Antibody substitutions against an ArsR family transcriptional regulator

The target, an ArsR family transcriptional regulator: MKQSHHLYKAALFRALGHPLRLAILDSLRDGEKTVTQLQDLTGGEQAGISQHLKVLRHQHLVTSRRQGTLTYYRTEDAAVYLFLDLGRQVYENQLQRQREQLDHLQSES

The starting antibody Fv, with heavy chain (HC) and light chain (LC) each numbered sequentially: VH: QVQLVQSGAEVKKPGASVKVSCKAFGYTFTDYNMHWVRQAPGQGLEWVGWINPYMGKTRYAQKFQGRVTMTRDTSISTAYMELSRLRSDDTAVYYCARPAWGFVGEETSWGQGTMVTVSS VL: DIQMTQSPSSVSASVGDRVTIACQASQYISDELNWYQQRPGKAPQLLIYKASNLKSGVPSRFSGSGSGTDFTLTINSLQPEDFATYYCQQGLKSPLTFGGGTKLEIK

A model of the two together, with the target as the first chain:
């Protein structure tokens, strides 16, 4: 098998395929955060946040640094936000079509 | 442009409950926690709690545990704070705010405030 | 809980003065300290986040410094619109806590 970029893409999409991991990445758009801050921003439990950060770090989507007793996480490659932004756009397009379909049905009655 | 619009002033008797609403505009409501902060007349700011609108999870200051309930309706981008068993020292302006701890400031917004007066 | 101690509780100053407000956290908070300005009858507004970063649109006469537990807000060359109450707030963890406030009054 010489399709290494397909294996990488599959692993990337699996790492992105969880609502809490997407929320963590969105919480990091404007700068680094601690686990406690990510808990509050996403509503996740501490153990769950730490586990999801391990998944994201294994895929090189986030990295960390220490400052005193705190560990700060940040996005390693901001290109990931292109996927998140496109996913949001597709969702919004679907909502717009649903609204237009409803309006059309009401105008024909 | 982020905007938070709160419900109008309330006058209540001790023992009653109050529910304040906060409607969000100009951003994806479920992406950010909504905080509630109150200020008694002539006093400083006091954090009440937050709600995560995506999951509905809440966190309250210990002082308000058992008396406050925060909810939301994502279909109308509106957060609610209900405070029960009101006392005269609950008289305050109640703000909703979208500050985040560790937050960069560009999208921080506060509601205009809702005066809640508790008098016997 | 992280307690925030703010001093002084009030200060009288003249237009053009330099004013310094101190804020101390009861435990280490890194640079997770915000400063708010509240004008009478208005909601608080963010001035400075993460100890030293000015919010967009805030005049450069405002500056913040500090890390760990000790933080300072400085207003250089005080203007008439700066007479307000100032609050520090730690953003490290819930419950988010505020300092007691510093009322800046015209002399």

Every structure and binding outcome here comes from prediction, and nothing has been measured.

1. Problem: What happens when we change LC glutamate 32 to tyrosine? Solution: The substitution is predicted to destabilize the complex. LC Glu32, in CDR-L1, hydrogen-bonds to target Gln37 and Tyr72 and rests against the latter. The variant cannot be placed reliably on the target, but a bulky, neutral ring plausibly fails to reproduce the carboxylate's bridge between helix and strand.

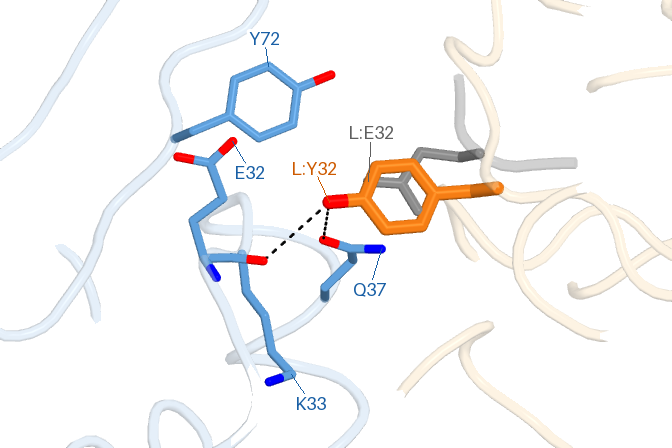
LC glutamate 32 (gray) to tyrosine (orange), with target Lys33, Gln37 and Tyr72 in blue. Dashes in these pictures mark polar contacts in a single prediction; the discussion ignores those that don't recur across predictions.

2. Problem: In the same loop, what does LC serine 30 to threonine do? Solution: The prediction is a less stable complex. LC Ser30 hydrogen-bonds to target Gln67 and Tyr72 and packs against Tyr72. Threonine keeps a hydroxyl, so its extra methyl may crowd the site, although its position is too uncertain to tell.

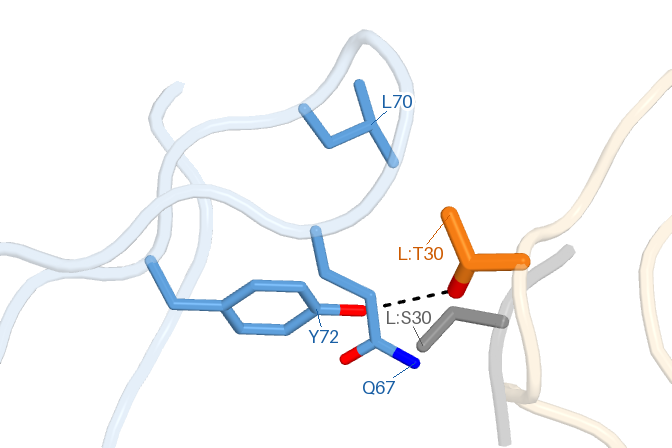
LC serine 30 to threonine, beside target Gln67, Leu70 and Tyr72.

3. Problem: Turning to CDR-H3, how does HC tryptophan 101 to aspartate fare? Solution: It is predicted to destabilize the complex. The tryptophan lies against target Asp40, while the variant has no dependable binding geometry. Trading a broad ring for a negative charge near target Asp30 and Asp40 could introduce repulsion.

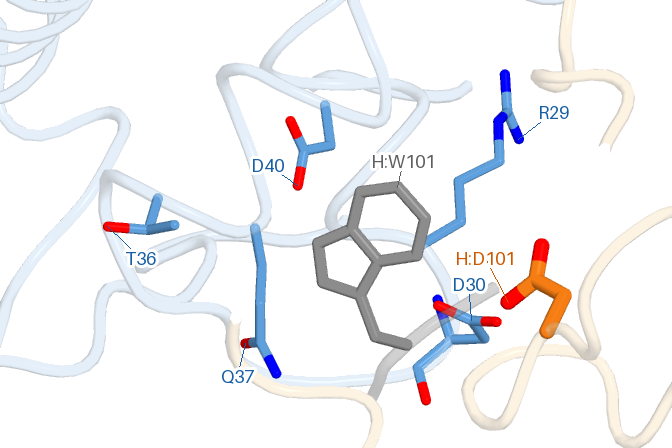
HC tryptophan 101 to aspartate, overlaid on the earlier pose near target Asp30, Gln37 and Asp40.

4. Problem: What if we combine HC valine 104 to isoleucine with LC aspartate 31 to leucine? Solution: Together they lower the predicted stability of the complex. HC Val104 packs against target Asp30, and LC Asp31 only grazes target Tyr72. Both replacements add hydrocarbon, but their contacts are unresolved and neither can be blamed alone.

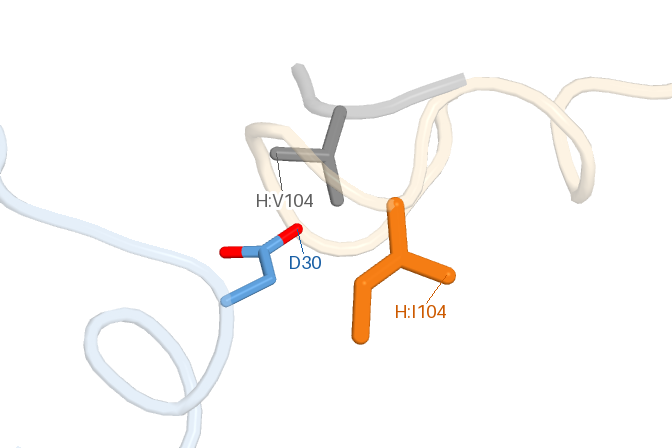
HC valine 104 to isoleucine, overlaid on the earlier pose near target Asp30.

5. Problem: What comes of pairing HC asparagine 33 to threonine with HC asparagine 52 to aspartate? Solution: This step is predicted to destabilize the complex. The asparagines, in CDR-H1 and CDR-H2, hydrogen-bond to the backbone of target Asp40 and Leu41, respectively. Threonine has less reach and aspartate lacks the amide's hydrogen-bond donor. Either could matter, but the variant's placement is unclear.

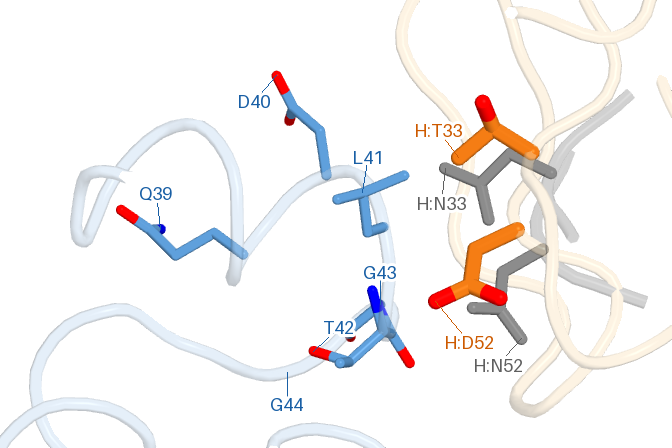
HC asparagine 33 to threonine and asparagine 52 to aspartate, overlaid on the earlier pose near target Asp40 and Leu41.

6. Problem: How does a charge reversal, LC glutamate 32 to arginine, play out? Solution: A destabilized complex is predicted. Glutamate accepts hydrogen bonds from target Gln37 and Tyr72, whereas the arginine variant yields no trustworthy arrangement. Taken with the tyrosine result, this suggests that the site prefers a smaller, acidic acceptor.

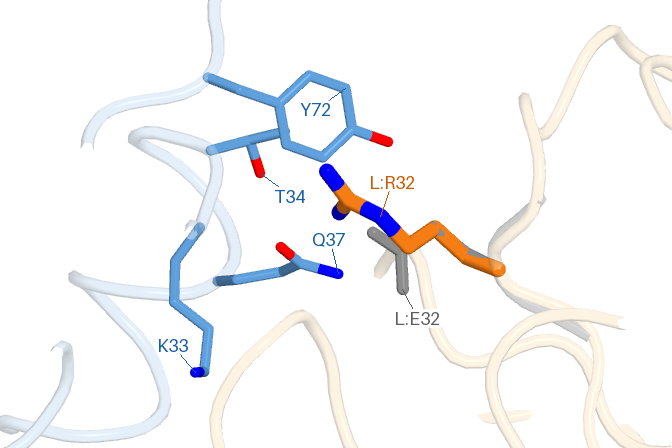
LC glutamate 32 to arginine, overlaid on the earlier pose near target Lys33, Gln37 and Tyr72.

7. Problem: What about LC serine 30 to isoleucine? Solution: The substitution is predicted to destabilize the complex, leaving the start as the best design so far. The new contacts are uncertain, but isoleucine has no hydroxyl to offer target Gln67 or Tyr72. Like threonine, it also branches near the backbone, where room may be scarce.

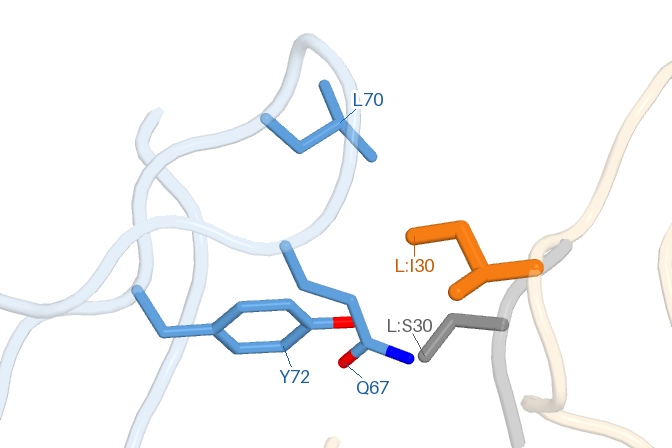
LC serine 30 to isoleucine, beside target Gln67, Leu70 and Tyr72.

8. Problem: What about HC asparagine 52 to isoleucine? Solution: The substitution is predicted to stabilize the complex greatly, and it is carried forward. The hydrogen bond to the backbone of target Leu41 gives way to light contacts with target Asp40, Leu41, Thr42 and Gly43, where a helix ends. HC Lys57 also gains a hydrogen bond to the backbone of target Gly43. A nonpolar side chain may let CDR-H2 settle more favorably here, even at the price of a polar contact.

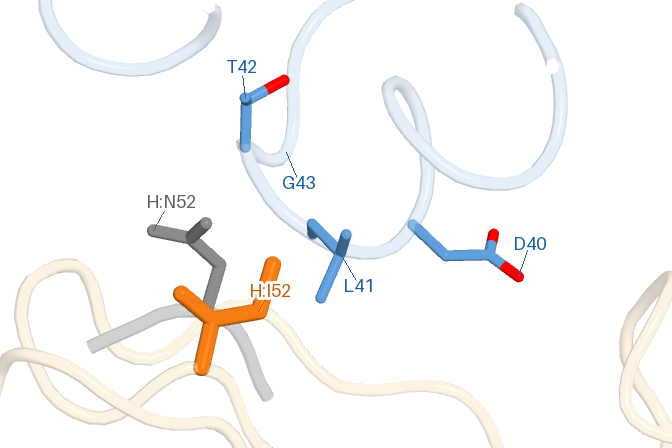
HC asparagine 52 to isoleucine, with target Asp40, Leu41, Thr42 and Gly43.

9. Problem: With HC Ile52 in place, what does LC serine 30 to isoleucine do? Solution: Predicted stability falls sharply relative to the best design so far. The serine still packs against and hydrogen-bonds to target Tyr72, and the variant again cannot be positioned with confidence. The preference for a small, polar residue appears to hold in both backgrounds.

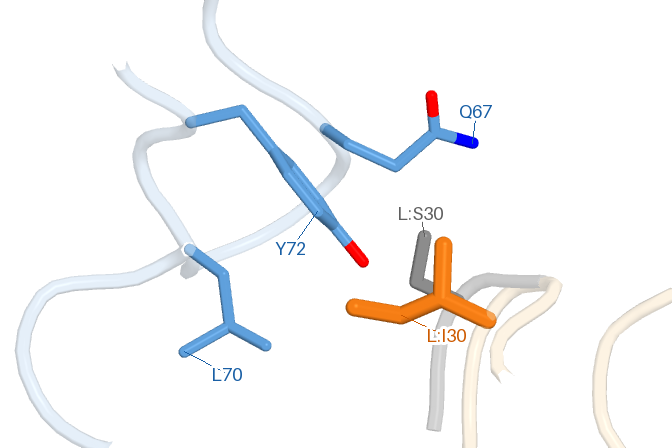
LC serine 30 to isoleucine, with target Gln67, Leu70 and Tyr72.

10. Problem: How does the complex respond to HC tryptophan 101 to lysine? Solution: Its predicted stability is essentially unchanged, so the tryptophan stays. In the best design so far, that ring has no persistent target contact. The lysine hydrogen-bonds to target Asp30 through its own backbone, so the added charge finds no evident partner.

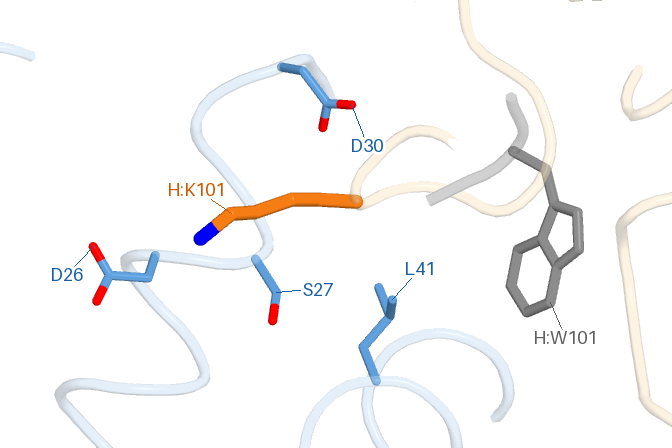
HC tryptophan 101 to lysine near target Asp26 and Asp30, with the old binder overlaid on the new pose.

11. Problem: What follows from HC tryptophan 101 to histidine together with HC phenylalanine 103 to threonine? Solution: The pair is predicted to stabilize the complex, and both are kept. HC His101 brushes target Asp26 and Asp30, where tryptophan has no lasting contact. The packing of HC Phe103 against target Leu41 becomes a lighter touch of threonine on target Lys33 and Leu41. Meanwhile, the HC Gly102 backbone gains a hydrogen bond to target Lys33, and LC Lys93 packs against target Thr36. Smaller side chains may let CDR-H3 approach more closely, though the credit cannot be divided.

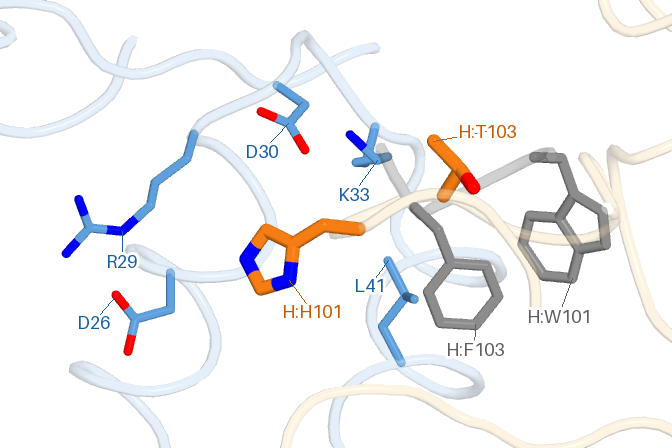
HC tryptophan 101 to histidine and phenylalanine 103 to threonine near target Asp30, Lys33 and Leu41, with the old binder overlaid on the new pose.

12. Problem: From here, what is the effect of HC histidine 101 to lysine? Solution: It is predicted to destabilize the complex, so histidine remains. Both residues make only glancing contact with target Asp26 and Asp30, but with lysine the bond from HC Gly102 to target Lys33 disappears. Since lysine also brings no gain in step 10, loop shape may matter more than positive charge.

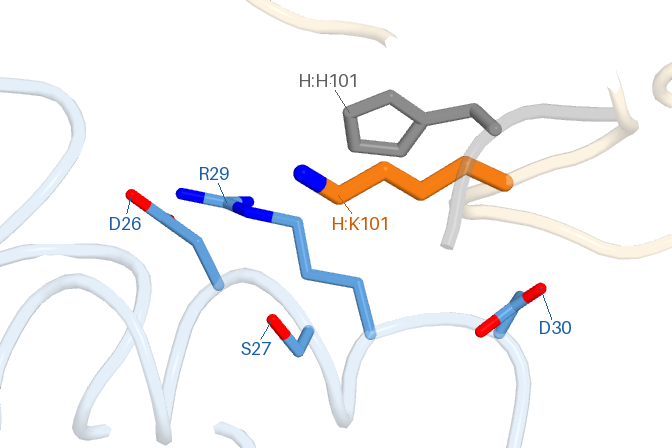
HC histidine 101 to lysine, with target Asp26, Arg29 and Asp30.

13. Problem: Moving to CDR-L2, what does LC lysine 50 to methionine do? Solution: Strong destabilization is predicted. The lysine just reaches target Tyr72, and methionine makes no consistent target contact. Losing the charge may matter, but these contacts do not explain so large an effect.

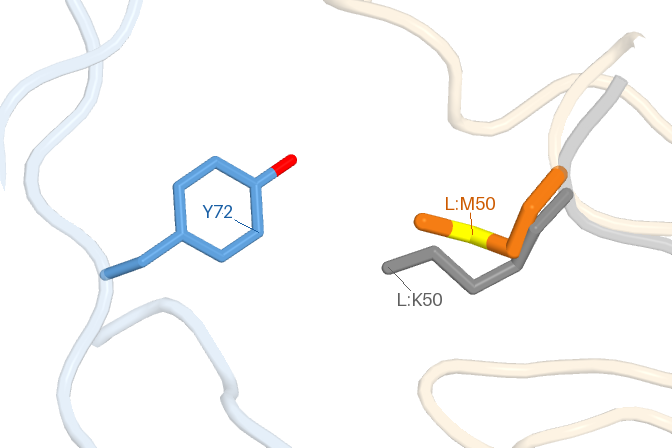
LC lysine 50 to methionine, near target Tyr72.

14. Problem: How do HC threonine 28 to glutamate and HC lysine 57 to asparagine fare together? Solution: They are predicted to destabilize the complex severely. HC Thr28 grazes target Arg88, while glutamate sits near the like charge of target Glu92. HC Lys57 packs against target Gly43, bonds to its backbone and forms a salt bridge with target Glu45; asparagine merely skims target Thr42 and Gly43. HC Ile52 gains packing against target Thr42, but HC Tyr54 loses its hydrogen bond to that residue's backbone. Repulsion and the lost salt bridge are both plausible causes, which this step cannot separate.

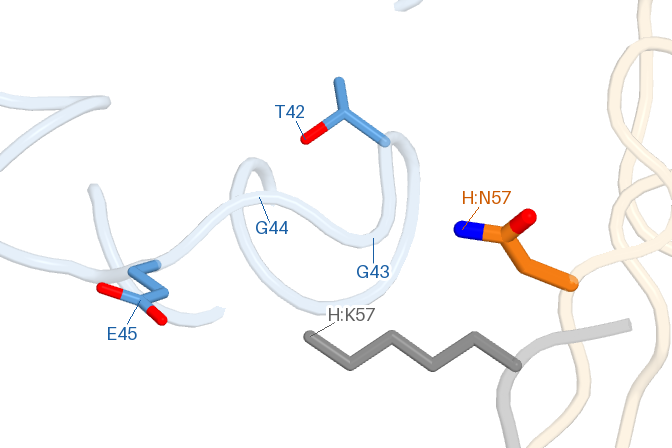
HC lysine 57 to asparagine, with target Thr42, Gly43 and Glu45.

15. Problem: In CDR-L3, what results from LC lysine 93 to leucine? Solution: The complex is predicted to be much less stable. Either side chain packs against target Thr36, and HC His101 gains packing against target Gln37. However, hydrogen bonds vanish between HC Tyr54 and target Thr42, HC Gly102 and target Lys33, and LC Tyr28 and target Gln67. Losses on both chains suggest that the antibody shifts even though the local contact survives.

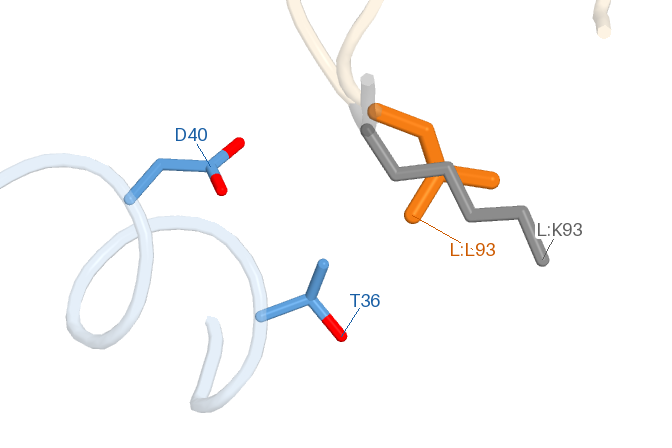
LC lysine 93 to leucine, beside target Thr36 and Asp40.

16. Problem: Back in CDR-H3, what happens with HC glutamate 107 to tyrosine? Solution: The substitution is predicted to stabilize the complex and is kept. Neither residue holds a target contact, so the effect is presumably indirect. HC Asn33 gains a hydrogen bond to the backbone of target Leu41, HC Trp50 gains one to target Asp40, and HC Ile52 packs against target Thr42. The bond from HC Tyr54 to target Thr42 is lost here too, which suggests it is dispensable.

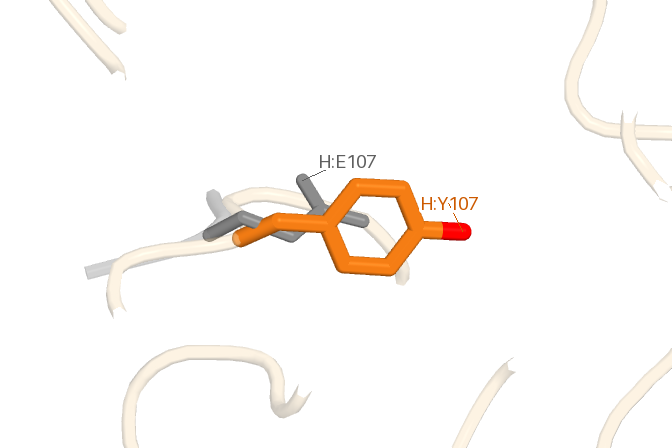
HC glutamate 107 to tyrosine, with no target residue close enough to be drawn.

The best design overall carries HC Ile52, His101, Thr103 and Tyr107 with an unchanged LC, and its complex is predicted to be far more stable than the starting one. Its sequence is: VH: QVQLVQSGAEVKKPGASVKVSCKAFGYTFTDYNMHWVRQAPGQGLEWVGWIIPYMGKTRYAQKFQGRVTMTRDTSISTAYMELSRLRSDDTAVYYCARPAHGTVGEYTSWGQGTMVTVSS VL: DIQMTQSPSSVSASVGDRVTIACQASQYISDELNWYQQRPGKAPQLLIYKASNLKSGVPSRFSGSGSGTDFTLTINSLQPEDFATYYCQQGLKSPLTFGGGTKLEIK

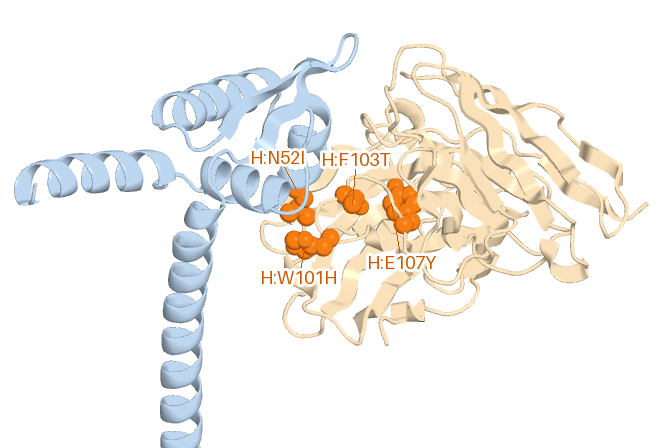
The whole final complex, with the target pale blue, the binder pale orange and side chains that differ from the start as orange spheres.

What, then, does this target want from a binder? The predictions favor a polar network around its helix from Thr36 to Thr42. Target Asp40 takes a salt bridge from HC Arg59 and hydrogen bonds from HC Asn33, HC Trp50 and LC Ser94, while nonpolar HC Ile52 and Val104 pack along the helix. Complementary charges lie beyond it, with HC Lys57 meeting target Glu45 and HC Asp31 meeting target Arg88.

At the target's strands, the predictions favor a small hydroxyl side chain at LC position 30 for Tyr72, a carboxylate at LC position 32 linking Tyr72 to Gln37, and LC Tyr28 and Leu92 covering target Leu70. In HC CDR-H3, they favor the compact pair His101 and Thr103, with the Gly102 backbone reaching target Lys33, and tyrosine over glutamate at position 107.

They argue against larger residues at LC positions 30 and 32, nonpolar replacements for LC Lys50 and Lys93, and negative charge near the target's acidic residues, as at HC position 101 and possibly HC position 28.